The starting design is an 82-residue minibinder of three helices, set against a sensor of an ECF-type sigma factor from Bacteroidota. Every structure and outcome here is inferred by computation, and none is measured.

Target: MNKICKIFIAIIVFASISGATKAQENKTDKEQQIKSQKIAFFTEKIGLTPAEAEKFWPVYNDYWAIKNNIIAERKEKMSYFAENSNKMSQAELTEYADKYIKYEGQLAELLNEYHIKFKMILPIEKVMRIYQADYEFKTYLLKKIKDSGKENE

Starting design: DEEEEEAIEEFREEMEELLEELQEAMRNGDEFAVYVTIFEIIEEFIKIVREFKGSELYEKVKEIVKKFREVVIKLVKAFFSQ

Here is the predicted structure of the unmutated complex.
């Protein structure tokens, strides 16, 4: 179940609250770096022409923004449950459980909606390459982790 | 010396915070937060190793980074396998 949690939670504690401002600024810069790397990686892997890229990225960014909002709402529901479950009525628990599962349906529906939009702006072989690029970006990240902190970096 | 040992301990503390953040992002299925946190971890690995190049503690730092890297790889592989 939680072999990931098992590795970490065996050990203690966080340090500080006052680091939040500096961490927030660094995280914003990192978000822009990730966006830039992802754009370059996807453009190359999909084989986007400049004209195609102009149409593709606004649509993909809209998809990603909506997806992140759904995930954020799902996170809020789980956090509320984790903090308040002993005080929640049966009706509230049912509502939360039902809504939590409905987020999975929303994410699938969102992807299907945007799949249709991708087909309107790219040849079908490049639409399939969108999904392949997402998978390959994960492999690329694993390699960057493996190489990080080694000599000649 | 004392400054170097303190920097290593600060690195350990920062890494523990980043690993907890990574786990939370993974539990929430927040793929973008996972990516951002991975990049932060990579940057910390590079920074601490570069900082200690030429130090008597260099090999100790590399071993510490190696252990954290192995944990991160295991977590990320598990997350991508879902």
């Amino acid at each position: 179940m939680n072999k990931i949690c098992k590795i970490f939670i065996a050990i203690i504690v966080f340090a500080s609250i006052s680091g939040a401002t500096k961490a927030q600024e660094n995280k914003t810069d990192k978000e822009q770096q990730i966006k830039s790397q992802k754009i370059a990686f996807f453009t190359e892997k999909i084989g986007l022409t400049p004209a195609e890229a102009e149409k593709f990225w606004p649509v993909y960014n809209d998809y990603w923004a909506i997806k992140n909002n759904i995930i954020a709402e799902r996170k809020e529901k789980m956090s509320y449950f984790a903090e308040n479950s002993n005080k929640m009525s049966q009706a509230e628990l049912t509502e939360y459980a039902d809504k939590y599962i409905k987020y999975e349906g929303q994410l699938a529906e969102l992807l299907n909606e945007y799949h249709i939009k991708f087909k309107m702006i790219l040849p079908i072989e490049k639409v399939m390459r969108i999904y392949q690029a997402d998978y390959e970006f994960k492999t690329y990240l694993l390699k960057k982790i493996k190489d990080s902190g080694k000599e000649n970096e | 010396d004392e400054e170097e040992e303190e920097a290593i301990e600060e690195f350990r503390e920062e890494m523990e915070e980043l690993l907890e953040e990574l786990q939370e992002a993974m539990r929430n299925g927040d793929e973008f937060a996972v990516y951002v946190t991975i990049f932060e971890i990579i940057e910390e690995f590079i920074k601490i190793v570069r900082e200690f190049k030429g130090s008597e503690l260099y090999e100790k730092v590399k071993e510490i980074v190696k252990k954290f890297r192995e944990v991160v790889i295991k977590l990320v592989k598990a997350f991508f396998s879902q």

The binder's helix 2 lies across two stretches of the target, one from Lys30 to Gln37 and the other from Phe137 to Gly149. Helix 3 runs along the second, covering target Leu142 and Ile145, while the end of helix 1 reaches target Lys75. The site mixes hydrophobic side chains with many lysines. Each variant is made from the best design so far, called the working design, and compared with it.

## Variant 1: F39P, E43S, F80Y

On helix 2, binder Phe39 packs against target Ile34, Gln37, Leu141 and Lys144, and binder Glu43 forms a salt bridge with target Lys30. On helix 3, Phe80 covers target Lys138 and Leu142. Predicted affinity declines steeply, and the edits are dropped.

No reliable binding arrangement emerges. Proline lacks the backbone NH a helix needs, making F39P the likeliest culprit, though it is not tested alone.

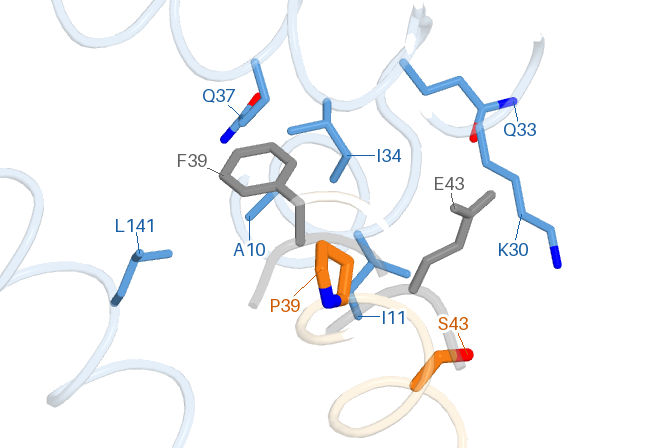
F39P and E43S near target Lys30, Ile34, Gln37 and Leu141, with old side chains gray, new ones orange and target residues blue. Dashes in these pictures mark polar contacts in a single prediction; only those that persist from model to model count as bonds in the text.

## Variant 2: V49N, R69Q, F80D

Binder Val49 touches target Gly149, and Phe80 covers target Lys138 and Leu142. Binder Arg69 lies along target Ile145, Lys146 and Lys150 and hydrogen-bonds to the Ser148 backbone. This variant is expected to be less able to bind, and is set aside.

The binder shifts. Gln69 hydrogen-bonds to the backbone of target Ile145 and Lys146, Asn49 makes only glancing contact, and Asp80 loses Leu142. Reduced hydrophobic packing may outweigh the new bonds.

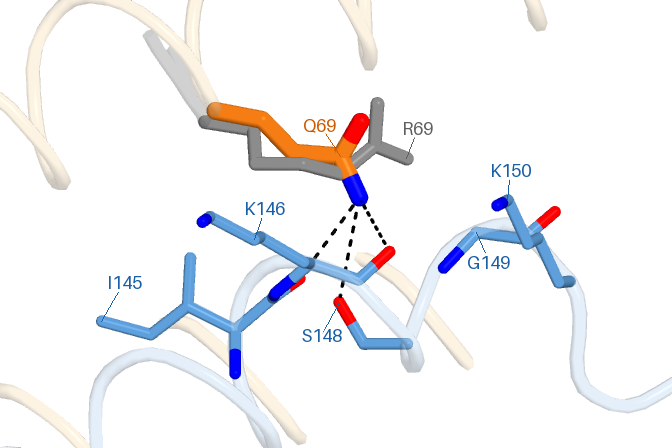
R69Q beside target Ile145, Lys146, Ser148 and Lys150.

## Variant 3: Q23W

Binder Gln23, on helix 1, has no lasting contact with the target. The variant is predicted to bind about as strongly as the working design, and is not kept.

Although the binder shifts, Trp23 finds no steady partner either. A large aromatic side chain presumably offers little without a surface to bury it against.

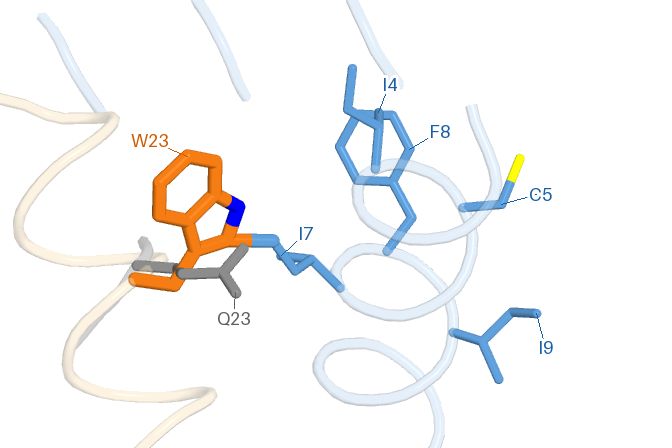
Q23W with target Ile4, Cys5, Ile7, Phe8 and Ile9.

## Variant 4: E17Q, Q23S, E31N, F80H

Binder Glu17 and Gln23 make no steady target contact. Binder Glu31 pairs with target Lys138, and Phe80 packs on that lysine and Leu142. Together the edits weaken the modelled interaction, so they are discarded.

Asn31 touches target Trp64 but gives up the salt bridge, and His80 keeps only Lys138. Binder Phe39 also loses target Gln37. The missing charge pair and the uncovered leucine are both plausible causes.

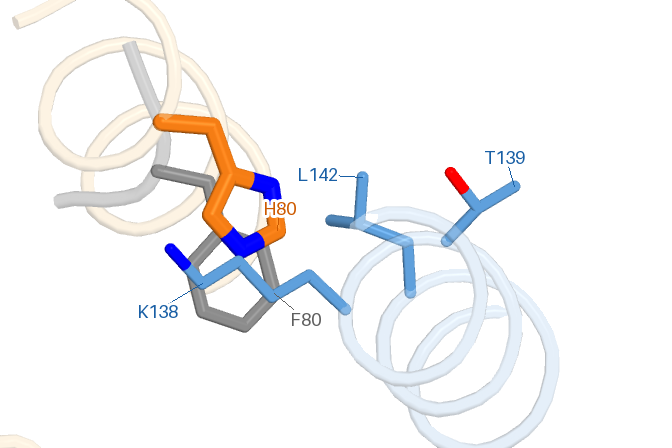
F80H beside target Lys138, Thr139 and Leu142.

## Variant 5: E21K, I38L, K62R, R69F

Binder Glu21 and Lys62 have no steady partners on the target. Binder Ile38 rests on target Ile145, and Arg69 contacts the stretch from Ile145 to Lys150. Against the working design, this variant ranks far lower for predicted binding and is dropped.

The complex cannot be placed with confidence. Phenylalanine cannot supply arginine's side-chain hydrogen bond, and E21K adds positive charge against a lysine-rich target, but neither explanation is isolated.

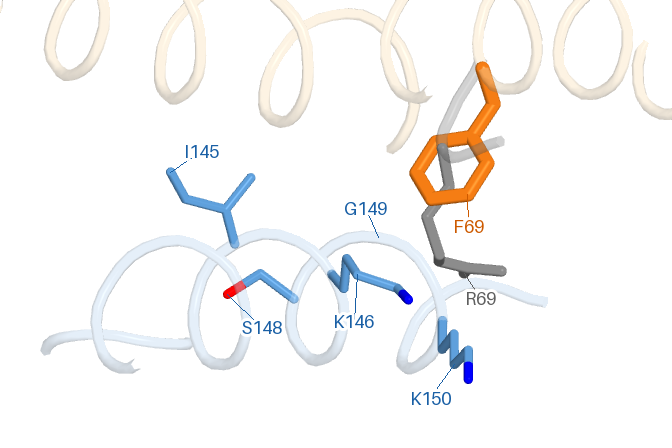
R69F near target Ile145, Lys146, Ser148 and Lys150.

## Variant 6: E43D, Y58F, I73L

Binder Glu43 pairs with target Lys30. On helix 3, Tyr58 grazes target Glu151, and Ile73 packs on target Ile145 and Lys146. Predicted affinity improves, and this becomes the working design.

Asp43 and Leu73 keep the same partners, while Phe58 has no steady contact, so the contacts do not explain the gain. Leucine does suit a helix better than isoleucine, which might contribute.

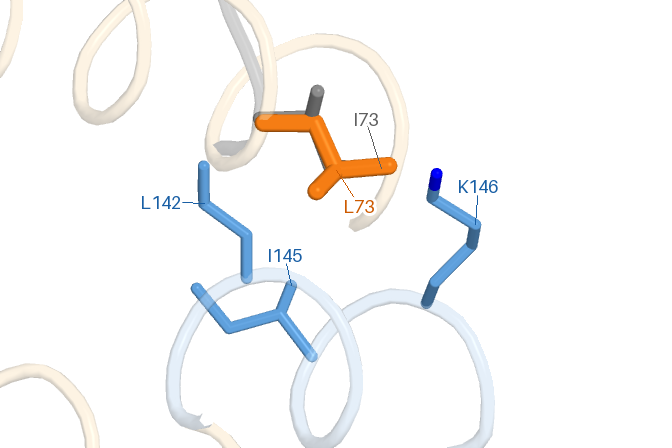
I73L beside target Leu142, Ile145 and Lys146.

## Variant 7: I42V

Binder Ile42, on helix 2, packs against target Lys144, Ile145 and Ser148. The edit is expected to leave the binder about as able to bind, and is not adopted.

One methyl group shorter, Val42 loses Lys144 but holds the other partners. That extra reach appears dispensable.

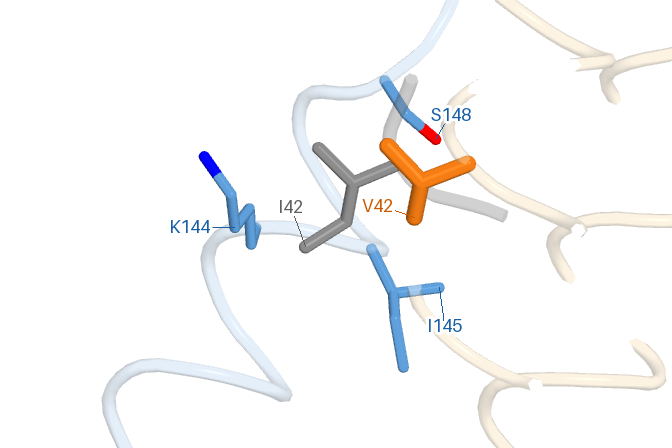
I42V beside target Lys144, Ile145 and Ser148.

## Variant 8: G29R

Binder Gly29, in the loop between helices 1 and 2, only brushes target Ile71 and Arg74. The variant is predicted to bind far more strongly, and becomes the working design.

Arg29 packs along target Arg74, with a backbone hydrogen bond between them. It also hydrogen-bonds to target Tyr100 and forms a salt bridge with Glu104. These contacts apparently outweigh the repulsion between neighboring arginines. Because the edit stands alone, it earns the credit.

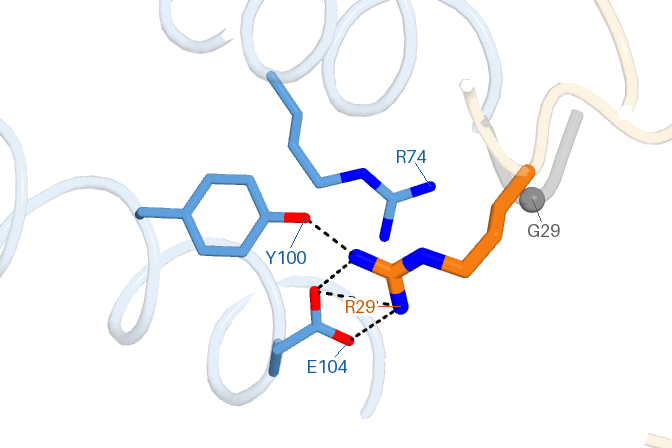
G29R with target Arg74, Tyr100 and Glu104.

## Variant 9: R29L, F32Y, F52V

Binder Arg29 engages target Arg74, Tyr100 and Glu104. On helix 2, Phe32 sits among target Glu31, Ile34 and Trp64, while Phe52 has no steady contact. These edits greatly weaken the predicted interaction and are discarded.

Leu29 retains only the backbone hydrogen bond to Arg74, and Tyr32 loses Ile34. Removing the arginine probably accounts for much of the drop, given variant 8, though the added hydroxyl at position 32 may also fit poorly.

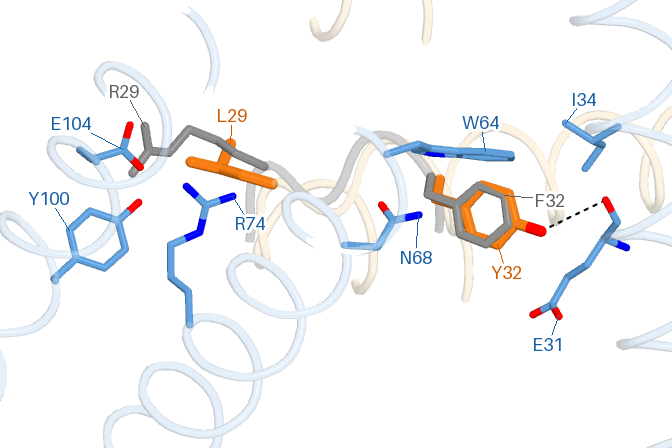
F32Y and R29L with target Glu31, Ile34, Trp64, Arg74, Tyr100 and Glu104.

## Variant 10: D1F, E4Q, E51D

Binder Asp1 and Glu4, at the N-terminus, have no steady target contact, and Glu51 on helix 2 only skims target Lys3. The variant ranks about level with the working design for predicted binding, and is not kept.

None of the new residues engages the target, which likely explains the indifference. Binder Val36 picks up target Lys27 without evident benefit.

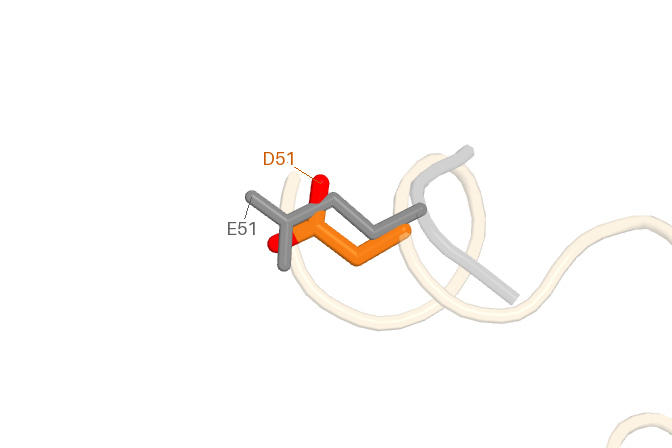
E51D, with no target residue close enough to be drawn.

## Variant 11: F32L, E40S, F80M

Binder Phe32 contacts target Glu31, Ile34 and Trp64. Binder Glu40 lies against target Lys27 and Lys30, forming a salt bridge with the former, and Phe80 covers target Lys138, Leu141 and Leu142. Predicted affinity declines, so the working design stands.

Leu32 trades Ile34 for target Asn68, Ser40 loses the salt bridge, and Met80 loses Leu141. A new salt bridge from binder Asp30 to target Lys75 seems not to compensate.

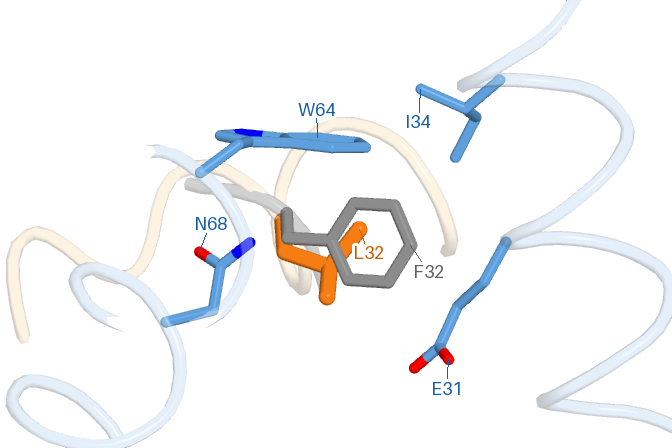
F32L among target Glu31, Ile34, Trp64 and Asn68.

## Variant 12: D1S

Binder Asp1 begins the chain and has no steady partner on the target. This variant is expected to be about as able to bind as the working design, and is left aside.

Ser1 is equally unengaged. As with phenylalanine earlier, this position seems to lie outside the interface.

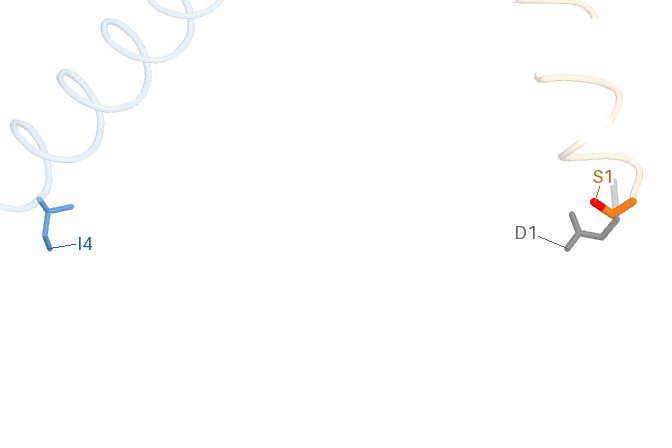
D1S with target Ile4.

## Variant 13: M15L, N28D, F39Q, I42V

On helix 1, binder Met15 has no steady contact, while Asn28 touches target Lys75 and shares a backbone hydrogen bond with Arg74. Binder Phe39 packs on target Ile34, Gln37, Leu141 and Lys144, and Ile42 on target Lys144, Ile145 and Ser148. The variant is predicted to bind more strongly, and all its edits enter the working design.

Asp28 adds a salt bridge with Lys75. Gln39 gives up Leu141 but keeps Ile34 and hydrogen-bonds to Gln37 and Lys144, suiting these partly polar surroundings. Val42 again loses Lys144, and Leu15 stays unengaged. Since I42V alone made little difference, the new polar contacts are the likelier source, though their shares are unknown.

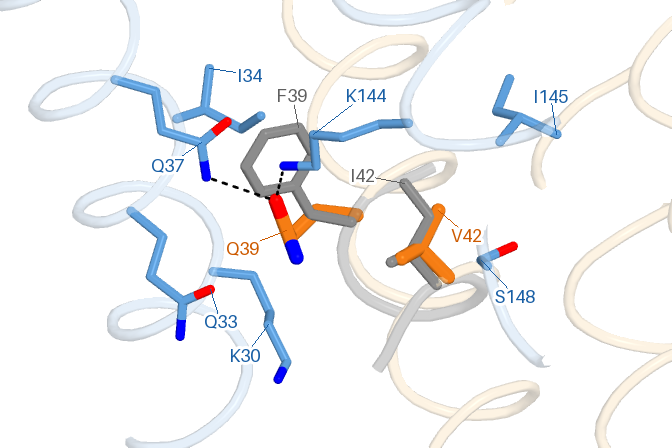
F39Q and I42V with target Ile34, Gln37, Lys144, Ile145 and Ser148.

## Variant 14: V36N

Binder Val36, on helix 2, packs against target Lys30 and Glu31. This edit sharply weakens the modelled interaction and is dropped.

Asn36 keeps only target Glu31. Elsewhere, binder Glu31 loses its salt bridge with target Lys138, and Gln39 loses target Ile34. Charged side chains have nonpolar stems, and valine probably rests on these in a way that seats the helix. Polar asparagine, also a poor helix former, seems unable to substitute.

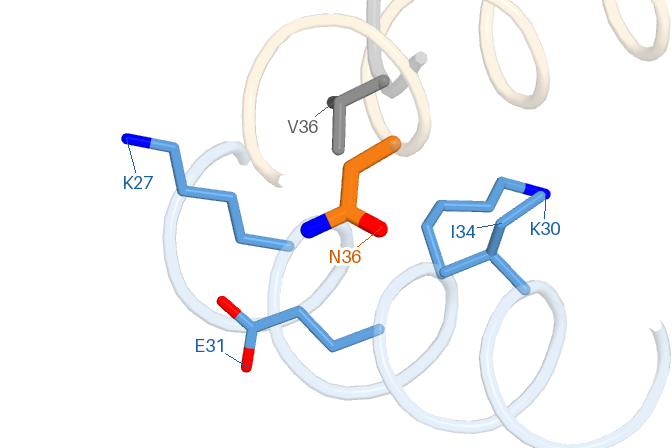
V36N among target Lys27, Lys30, Glu31 and Ile34.

## Variant 15: L15M, Y35E, F45L

Binder Leu15 has no steady contact. On helix 2, Tyr35 packs on target Ile34, Phe137 and Leu141, and Phe45 on target Ser148. For predicted binding the variant ranks about equal with the working design, and is not adopted.

Glu35 keeps the tyrosine's partners and adds a salt bridge with target Lys38, while Leu45 still reaches Ser148. Neither ring appears essential, although gains and losses could be cancelling.

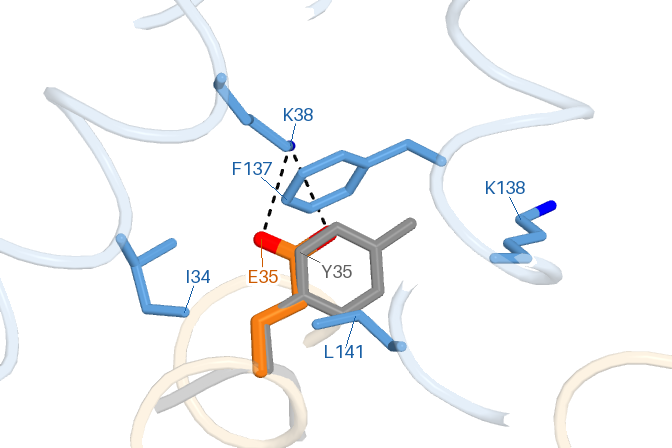
Y35E with target Ile34, Lys38, Phe137 and Leu141.

## Variant 16: V76S

Binder Val76, on helix 3, packs against target Leu142 and Ile145. Predicted affinity shows little departure from the working design, which stays in place.

Ser76 hardly reaches either residue, but binder Leu73 now contacts Leu142 and may cover for it. Unlike position 36, this valine site tolerates a polar replacement.

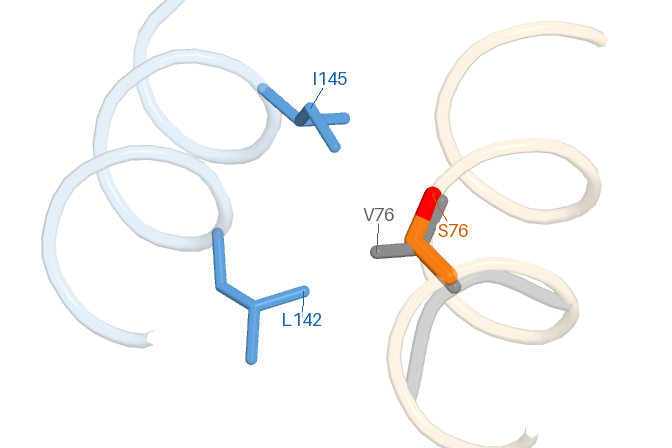
V76S near target Leu142 and Ile145.

## Variant 17: R29L, F32I, F80Y

Binder Arg29 lies along target Arg74, sharing a backbone hydrogen bond. Binder Phe32 contacts target Glu31, Ile34, Lys35 and Trp64, and Phe80 covers target Lys138 and Leu142. The edits are expected to leave the binder far less able to bind, and are discarded.

No dependable placement remains to inspect. Each position has been altered in earlier declines, so the damage may be shared.

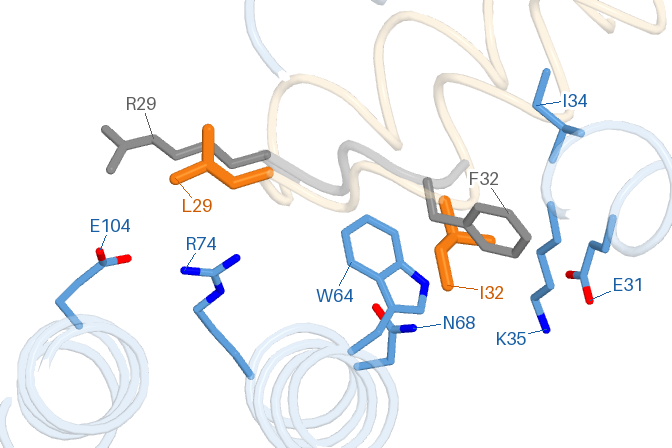
F32I and R29L with target Glu31, Ile34, Lys35, Trp64 and Arg74.

## Variant 18: D28G, F32Y, Q39Y, D43N

Binder Asp28 and Asp43 pair with target Lys75 and Lys30, respectively. Binder Phe32 contacts target Glu31, Ile34, Lys35 and Trp64, and Gln39 touches target Ile34 and hydrogen-bonds to Gln37 and Lys144. The variant is predicted to bind far more weakly, and is dropped.

Both salt bridges vanish, and Tyr32 loses Ile34 and Lys35. Tyr39 packs broadly but no longer hydrogen-bonds to Lys144. Asn43 bonds to target Gln33 and binder Asp30 takes over Lys75, yet these substitutes seem insufficient.

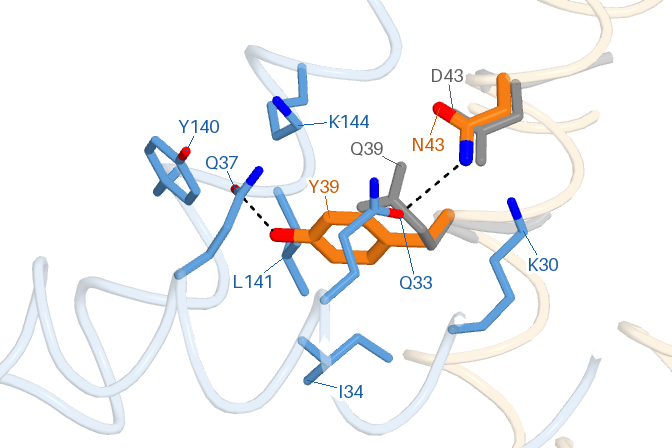
Q39Y and D43N with target Lys30, Gln33, Ile34, Gln37 and Lys144.

## Variant 19: F45V

Binder Phe45, on helix 2, rests on target Ser148. The edit leaves the predicted interaction essentially unchanged and is not kept.

Val45 still touches Ser148, with small rearrangements elsewhere. As with leucine earlier, a smaller nonpolar side chain seems enough at this edge.

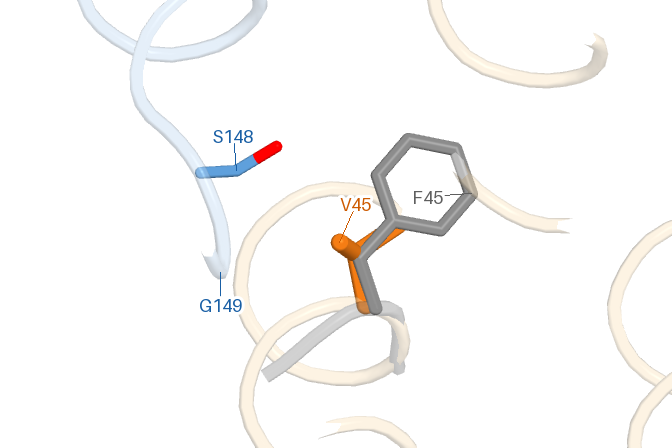
F45V beside target Ser148 and Gly149.

## The final design

The overall best is variant 13, predicted to bind far better than the start and with a confidently modelled interface. It carries M15L, N28D, G29R, F39Q, I42V, E43D, Y58F and I73L.

Final design: DEEEEEAIEEFREELEELLEELQEAMRDRDEFAVYVTIQEIVDEFIKIVREFKGSELFEKVKEIVKKFREVVLKLVKAFFSQ

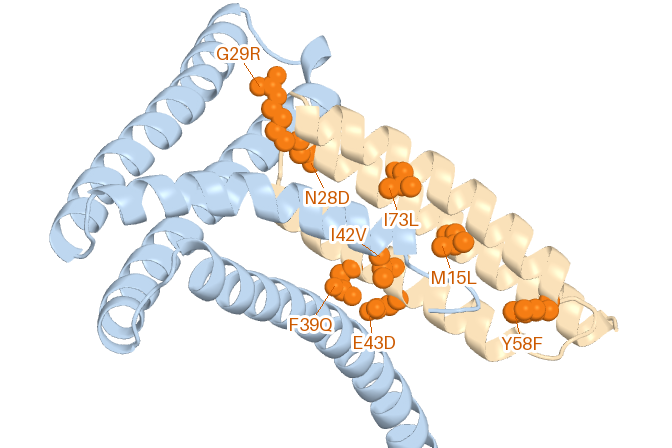
The whole final complex, with the target pale blue, the binder pale orange and side chains that differ from the start as orange spheres.

## What this target wants

The predictions favor a hydrophobic face bordered by acidic side chains. The clearest single-edit evidence supports binder Arg29 alongside target Arg74, and nonpolar Val36 against target Lys30 and Glu31. Arg29's contacts with target Tyr100 and Glu104 do not persist in the final model, so they are less certain.

Grouped edits suggest keeping phenylalanine at binder position 32, against target Ile34 and Trp64, and at 80, over target Leu142. They also favor Gln39 and Arg69 as hydrogen-bond donors, and acids at binder positions 28, 31, 40 and 43 facing target Lys75, Lys138, Lys27 and Lys30. Nonpolar binder residues 38, 42, 72 and 73 surround target Ile145. Positions 35, 42, 45 and 76 tolerate the smaller side chains tried, and the N-terminus seems to matter little.

The predictions argue against asparagine at binder position 36 and, more tentatively, against proline within helix 2, replacing Arg29, Phe32 or Phe80, and removing the acids that meet the target's lysines.